The target was a hemerythrin domain-containing protein from a Myxococcales bacterium. Its binding site was a largely helical surface, where nonpolar side chains lay among glutamates, glutamines and arginines. The binder was a 63-residue miniprotein with two helices.

Target sequence: MLLTLSTHRRREPPGLVELLEACHQRIRHFIGLCREVARRGDVPGAEVARACADAARYFREALPLHVADEDESIFPRLFGSSAAVDNALATLRVEHAQQEEQVALLLRALEHVRRQPLDERARSQLSAIAVPLEAELEEHLLLEESTIFPVIRDFLSKEAQRSIVDELRARRSSSALAIVNTEAKP

Starting binder: MSDSIEEIEEQIIKSVMRMIKLLLKAFADNGDVSSDEFEEILERIFKRFKKWLKILRKIRKIK

Predicted complex (target, then binder):
Amino acid sequence: MLLTLSTHRRREPPGLVELLEACHQRIRHFIGLCREVARRGDVPGAEVARACADAARYFREALPLHVADEDESIFPRLFGSSAAVDNALATLRVEHAQQEEQVALLLRALEHVRRQPLDERARSQLSAIAVPLEAELEEHLLLEESTIFPVIRDFLSKEAQRSIVDELRARRSSSALAIVNTEAKP
Amino acid sequence: MSDSIEEIEEQIIKSVMRMIKLLLKAFADNGDVSSDEFEEILERIFKRFKKWLKILRKIRKIK
Repeated sequence: MLLTLSTHRRREPPGLVELLEACHQRIRHFIGLCREVARRGDVPGAEVARACADAARYFREALPLHVADEDESIFPRLFGSSAAVDNALATLRVEHAQQEEQVALLLRALEHVRRQPLDERARSQLSAIAVPLEAELEEHLLLEESTIFPVIRDFLSKEAQRSIVDELRARRSSSALAIVNTEAKP
Repeated sequence: MSDSIEEIEEQIIKSVMRMIKLLLKAFADNGDVSSDEFEEILERIFKRFKKWLKILRKIRKIK
């Protein structure tokens, strides 16, 4: 890709919406991976186990950071933009709370498949969780992308957006130390 | 791990109370969440709650 728009500032970090889009891409990637490894019988067991471990790490360690980005840094700055936005924010916060428990169930199913990647029962349990969770996550992400991202671009000043990006990065710096400790405690 | 599905079921039930509290706070804080919008979100909470209880029953029945 040519860097024509960034040639004057080659080291400028990604903007807020760009970072959020990347997080949403990763959410879609990992929940889709859960669905696929549960459904496909043609994948070697070692590859299934690795995919489950990678997905589990993402949902346990990275997803909560993205949720905190929204609940603690972004949503509080968007209240009052319009009635439609306020309604969407209420819906999204409720869904974040619900996702916490659904992800706990997903993580347990992922661990069962990781340990016994060719076990049909474990894979059926994972599929029974991952399929409906993927659909609900897609609805959730679409609501954010259609309602929240435009408000970020149009409502928040560039200074506010940079401040949020700083908060997101600070959160990940602290979490990098926590993630290392968590992985040492499997 | 033996009673872990029951523990998750209990956590899902408790999470409904947390979700309702969040909705009530949004309604009180903003004043802009209409009663129609409040009812729609509340119905969605209970619809998804019932859906996930059925998923847990299905998982218990798998072999």

All structures were computer models, and all binding effects were predicted from them rather than measured. Each step made one or more swaps in the binder and compared the result with the parent, the best design up to that point.

## Step 1: N30H

N30H was predicted to reduce affinity. Neither the asparagine nor the histidine at this loop position kept a steady contact with the target. Binder S4 and E7 even gained contacts with target R108, so the contacts did not explain the decline.

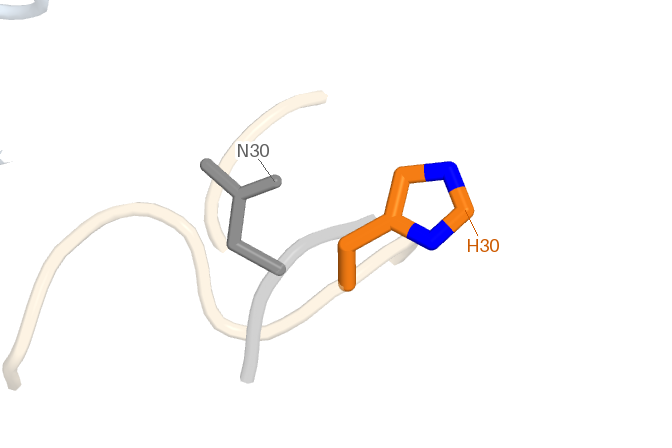
N30H with the old binder overlaid on the new pose, the old side chain gray and the new one orange; target residues, blue in the close-ups, are too distant to appear here. In every panel, a dashed line is a polar contact in that particular model; the discussion ignores those that don't recur across predictions.

## Step 2: S4Q

Between the parent and the S4Q variant, the parent was the better predicted binder by far. S4, in the loop before the first helix, had only grazed target R108. The variant could not be placed confidently on the target, leaving its contacts unknown. Serine often caps the start of a helix, and glutamine may have served less well there.

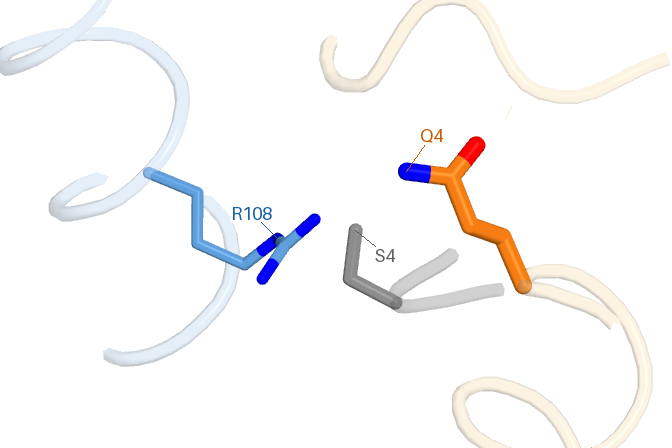
S4Q overlaid on the parent's pose, beside target R108.

## Step 3: W52Q

With W52Q, predicted binding fell sharply. W52, in the second helix, had rested against target Q102, L105, I129, P132, L133 and E136, and hydrogen-bonded to E136. No reliable pose emerged with glutamine, which can form hydrogen bonds but probably could not cover this largely nonpolar patch as the broad indole ring had.

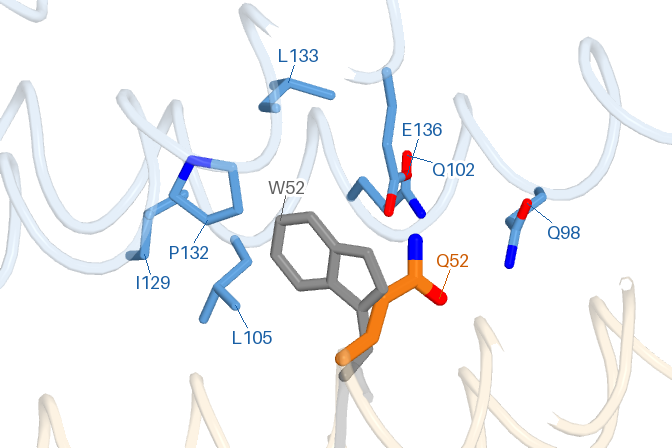
W52Q overlaid on the parent's pose, among target Q102, L105, I129, P132, L133 and E136.

## Step 4: E37K+F49Y+K63Y

The E37K+F49Y+K63Y variant performed on par with the parent in the predictions. Binder position 37 stayed against target N87 despite its reversed charge, while Y49 lost the faint contact F49 had made with target Q98. At the binder's end, Y63 lay against target R121 and Q125, where lysine had only brushed R121. Binder I41 also reached target T91. The added packing brought no net benefit, and the parent was kept.

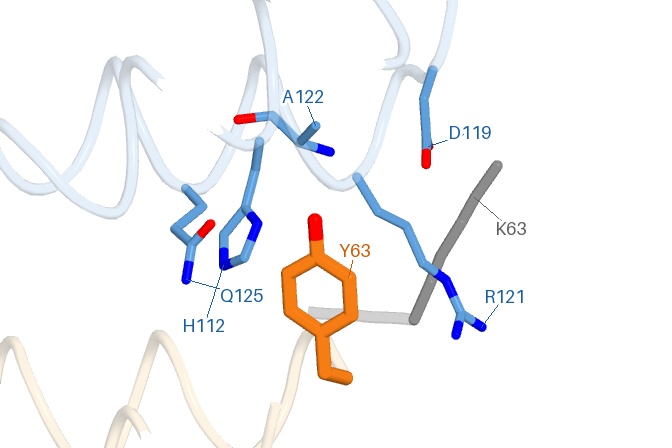
K63Y near target R121 and Q125, with the old binder overlaid on the new pose.

## Step 5: S4Q+M19S+I45V

S4Q+M19S+I45V greatly reduced predicted affinity, and its pose was uncertain. In the parent, M19 from the first helix and I45 from the second both leaned on target V94, with M19 also touching target Q98. Shortening them may have uncovered the valine. However, S4Q had done similar damage alone, so the other swaps could not be judged.

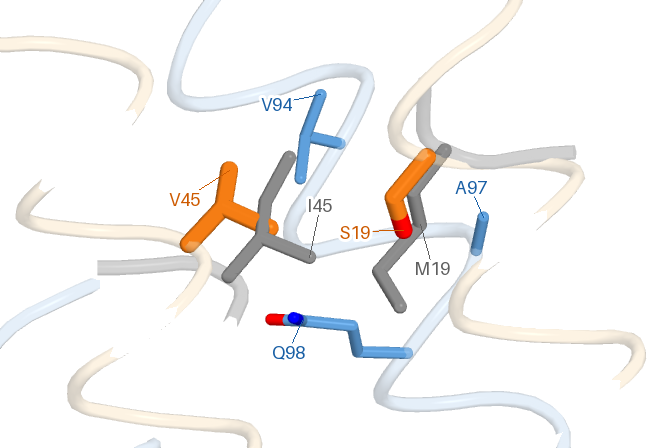
M19S and I45V around target V94, A97 and Q98.

## Step 6: A26L

Of the parent and the A26L variant, the modelling strongly preferred the parent. A26, late in the first helix, had made only glancing contact with target A90. Leucine offered more nonpolar surface but yielded no dependable pose. Its particular shape may have fitted poorly, though no contacts were available to check this.

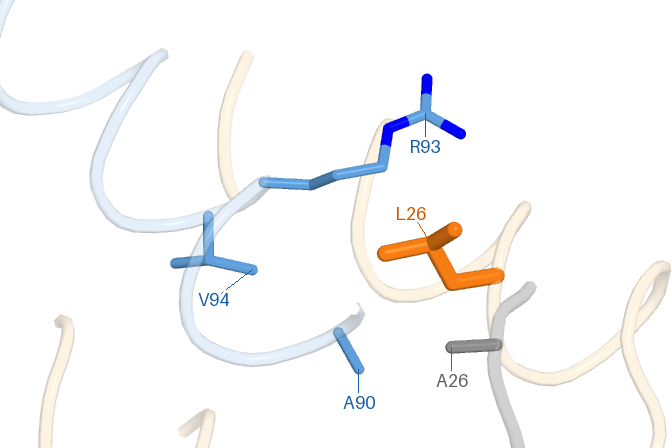
A26L near target A90, R93 and V94.

## Step 7: R18L+L22Q+I59L

With R18L+L22Q+I59L, expected binding dropped steeply, and no trustworthy pose was found. R18 had formed salt bridges with target E100 and E101, L22 had covered target V94, and I59 had met target Q125 and I129. Removing a complementary charge and putting a polar amide against a valine were both plausible costs, but neither was tested alone.

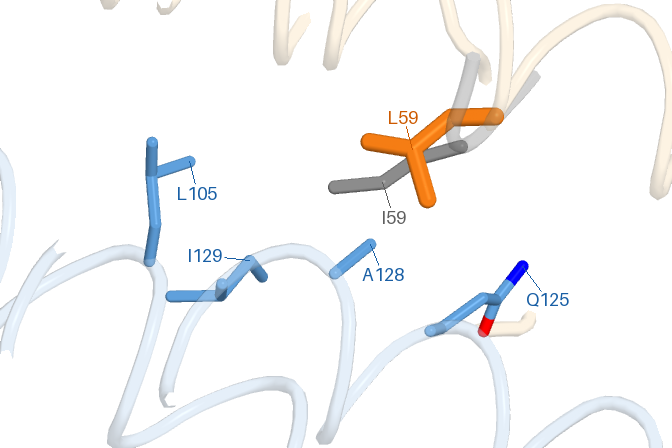
I59L near target L105, Q125, A128 and I129.

## Step 8: Q11F+N30H

Against the target, Q11F+N30H was computed to perform far worse than the parent. Q11, in the first helix, had lightly touched target E101, while N30 had no steady partner. The variant's placement was unreliable. Because N30H alone had cost less, a nonpolar ring beside the glutamate may have added to the harm.

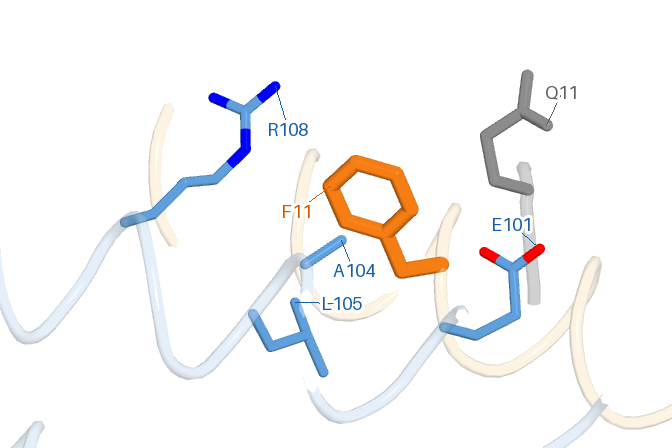
Q11F near target E101, A104, L105 and R108.

## Step 9: I59K+K63R

I59K+K63R brought a large loss of predicted affinity, with no convincing pose. K63R preserved the charge of a residue that scarcely reached target R121. I59K put a charge where isoleucine had nestled against target Q125 and I129. That made it the likelier culprit on chemical grounds, although the swaps were not separated.

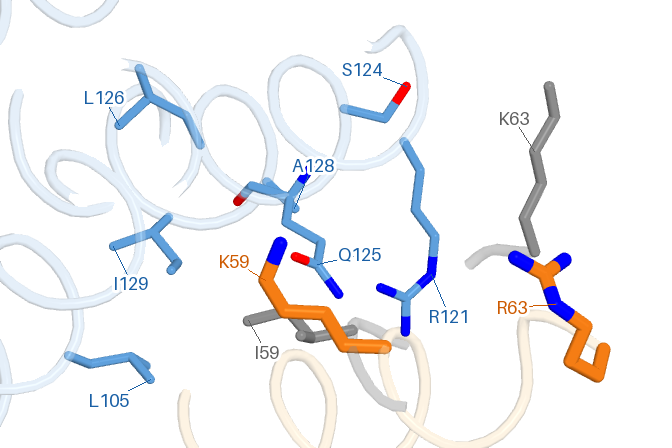
I59K and K63R overlaid on the parent's pose, near target R121, Q125 and I129.

## Step 10: K58R

Of the parent and the K58R variant, the better predicted binder was the parent. K58, in the second helix, had no lasting target contact, and arginine only skimmed target A128, which offered no charge to pair with. Binder E7 gained a salt bridge to target R108, so the reason for the decline was unclear.

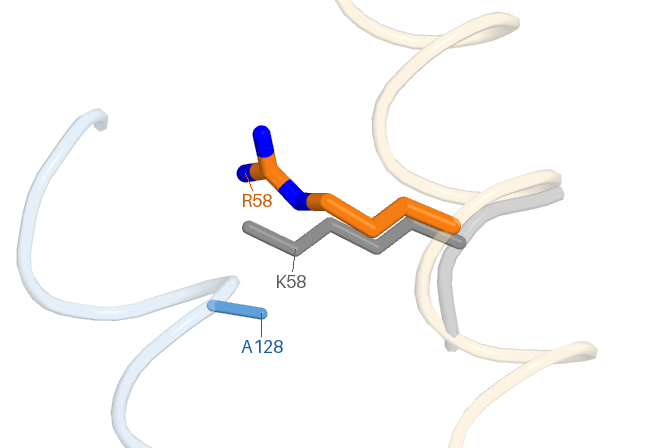
K58R beside target A128.

## Step 11: L22M+E37A+I59L

With L22M+E37A+I59L, predicted binding went up, and this variant became the parent. L22 had lain on target V94, whereas the longer, flexible M22 reached target R93 and A97. A37 kept the contact with target N87 using a much smaller side chain. L59 retained target Q125 and I129 and added L105, while binder I41 picked up target T91.

Broader nonpolar packing may have helped, but no single swap could take the credit. I59L had also appeared in step 7, a reminder that a combination's outcome need not apply to each member.

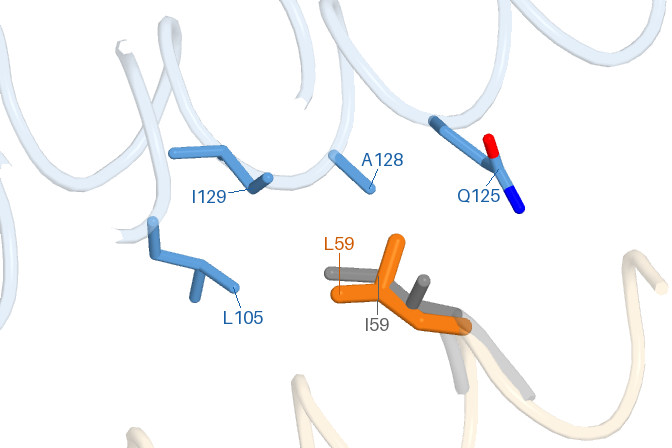
I59L among target L105, Q125, A128 and I129.

## Step 12: W52F

The W52F variant performed far worse than the new parent in the modelling, and its pose was left in doubt. Phenylalanine remained aromatic, but it was smaller and lacked the ring NH that could bond to target E136. Taken with W52Q, this suggested that the patch around target I129, P132 and L133 needed tryptophan's breadth, its hydrogen bond, or both.

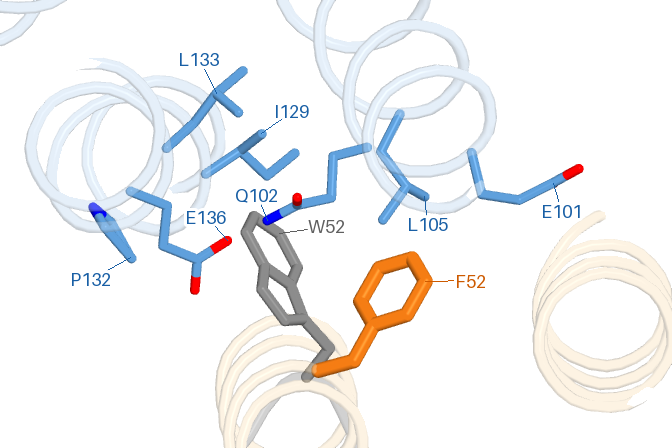
W52F among target Q102, L105, I129, P132, L133 and E136.

## Step 13: R18K

R18K greatly enhanced predicted affinity and was carried forward. Lysine preserved the salt bridges from the first helix to target E100 and E101, and also packed against E101. Its slimmer tip may have let it settle closer.

Contacts shifted elsewhere too. Binder D3 gained packing and a salt bridge with target R108, and binder M1 gained a backbone hydrogen bond with target D119. Meanwhile, binder S4, M22 and K51 lost their links to target R108, A97 and E136, respectively. The gain may therefore have reflected a wider adjustment of the interface.

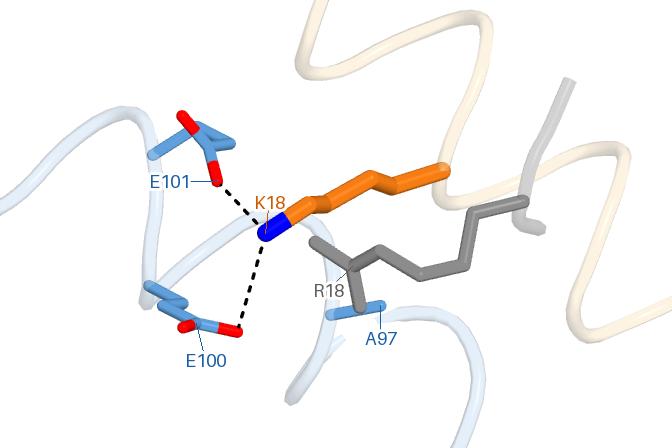
R18K beside target A97, E100 and E101.

## Step 14: K51Y+I55M

Between the parent and K51Y+I55M, the predictions favored the parent by a wide margin. Both positions, in the second helix, had touched target P132, and I55 had also met target A128. The new residues kept those contacts and extended to target V131, with Y51 also reaching target A135.

The binder's opening residues gained some contacts, but M1, D3 and Q11 lost hydrogen bonds to target D119, H112 and R108, respectively. Extra packing at one end may have unsettled the polar contacts nearby.

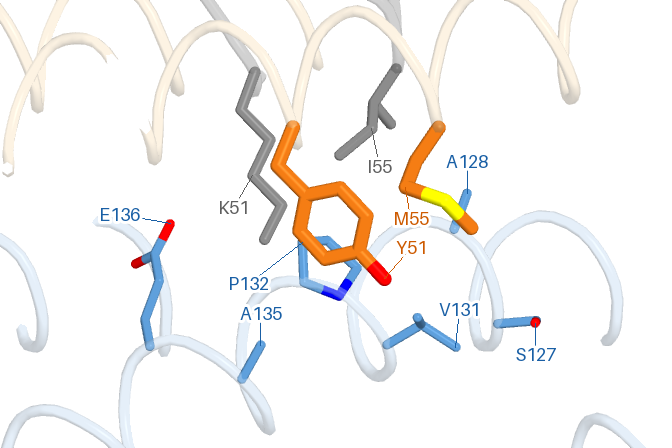
K51Y and I55M near target A128, V131, P132 and A135.

## Step 15: I8V+L59M

With I8V+L59M, computed binding went down sharply. In the first helix, the shorter V8 still touched target L105 but no longer reached target Q125. M59 kept Q125 and traded target A128 for I129. Despite new contacts elsewhere, binder M1 lost its hydrogen bond to target D119, and binder D3 lost its packing on target R108 and hydrogen bond to H112. As in step 14, a loosened N-terminus was a possible cause.

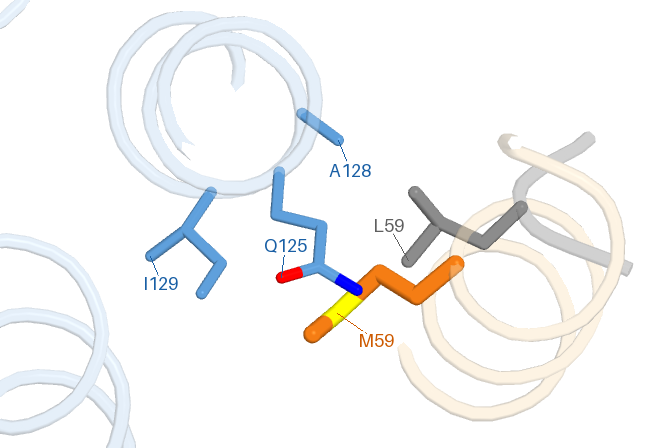
L59M beside target Q125, A128 and I129.

## Step 16: S15A+A26I

S15A+A26I was predicted to perform better than the parent and replaced it. S15 had touched target Q98 and E101, while A15 kept only E101, though alanine generally favors a helix more than serine does. A26 had no steady contact in this parent, whereas I26 packed against target A90 and R93.

Either swap could have supplied the gain. The contrast with A26L suggested that shape mattered more than bulk alone, but the parent and the accompanying swap also differed.

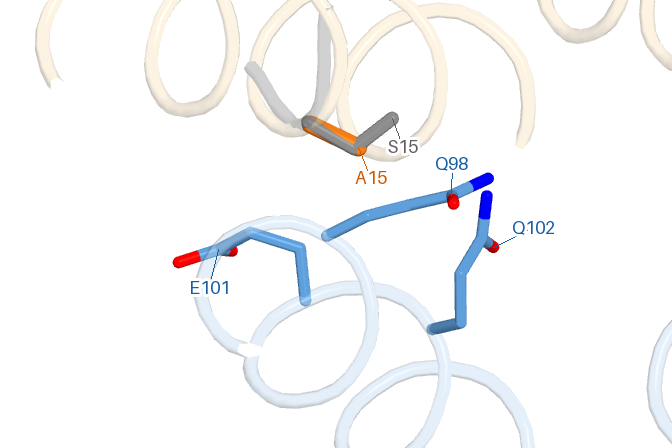
S15A near target Q98, E101 and Q102.

## Step 17: I62L

I62L was predicted to be affinity-neutral, and the parent stayed. I62, in the binder's tail, had rested on target S124, while leucine made no persistent contact. That peripheral contact apparently contributed little.

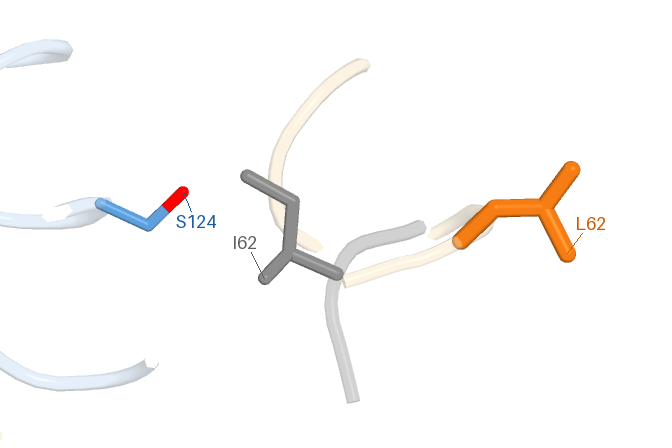
I62L near target S124.

## Step 18: A37V

Of the parent and the A37V variant, the parent was much the better predicted binder. Both residues touched target N87, but binder D3 lost backbone hydrogen bonds to target H112 and Q125, and binder I8 lost its contact with Q125. Size alone was an unlikely cause, since glutamate and lysine had been accommodated here. Valine's branching next to the backbone may have disturbed the helix or shifted the binder.

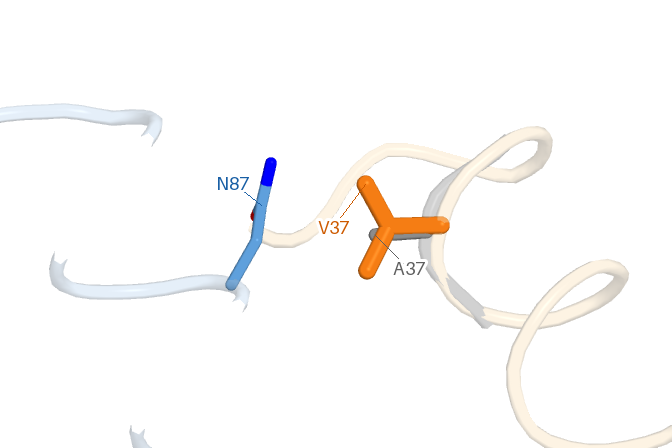
A37V beside target N87.

## The final design

The best design came from step 16 and carried S15A+R18K+L22M+A26I+E37A+I59L. It was predicted to bind far better than the start, with a confidently modelled interface.

Final binder: MSDSIEEIEEQIIKAVMKMIKMLLKIFADNGDVSSDAFEEILERIFKRFKKWLKILRKLRKIK

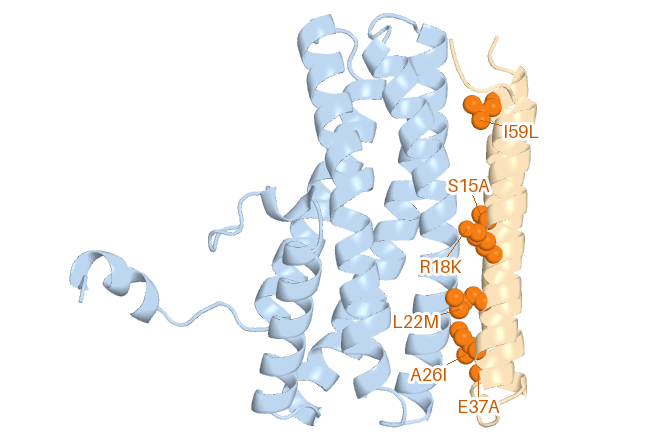
The final complex, with the target pale blue, the binder pale orange and side chains differing from the start as orange spheres.

## What this target wanted

The predictions favored tryptophan at binder position 52, covering target I129, P132 and L133 and hydrogen-bonding to E136. They also favored nonpolar packing around target A90 and V94, supplied by binder M19, M22, L23, I26, I41 and I45. Binder I8, I55 and L59 extended the packing across target L105, Q125, A128 and P132.

Around these patches, the favored design matched charges. Binder position 18 did best with lysine facing target E100 and E101. Binder R44 and R48 paired with target E95 and E139, although neither was varied. Binder D3 and Q11 held target R108, and D3 also bonded to target H112. Losing hydrogen bonds in this region repeatedly accompanied large predicted declines.

The predictions argued against replacing binder W52 with glutamine or phenylalanine, and against S4Q, A26L, N30H, A37V and K58R. Combinations that put polar or charged side chains into the nonpolar patches also fared poorly. Added contacts alone were no guarantee of improvement, and the favored swaps were mostly modest changes of shape that kept the existing interface intact.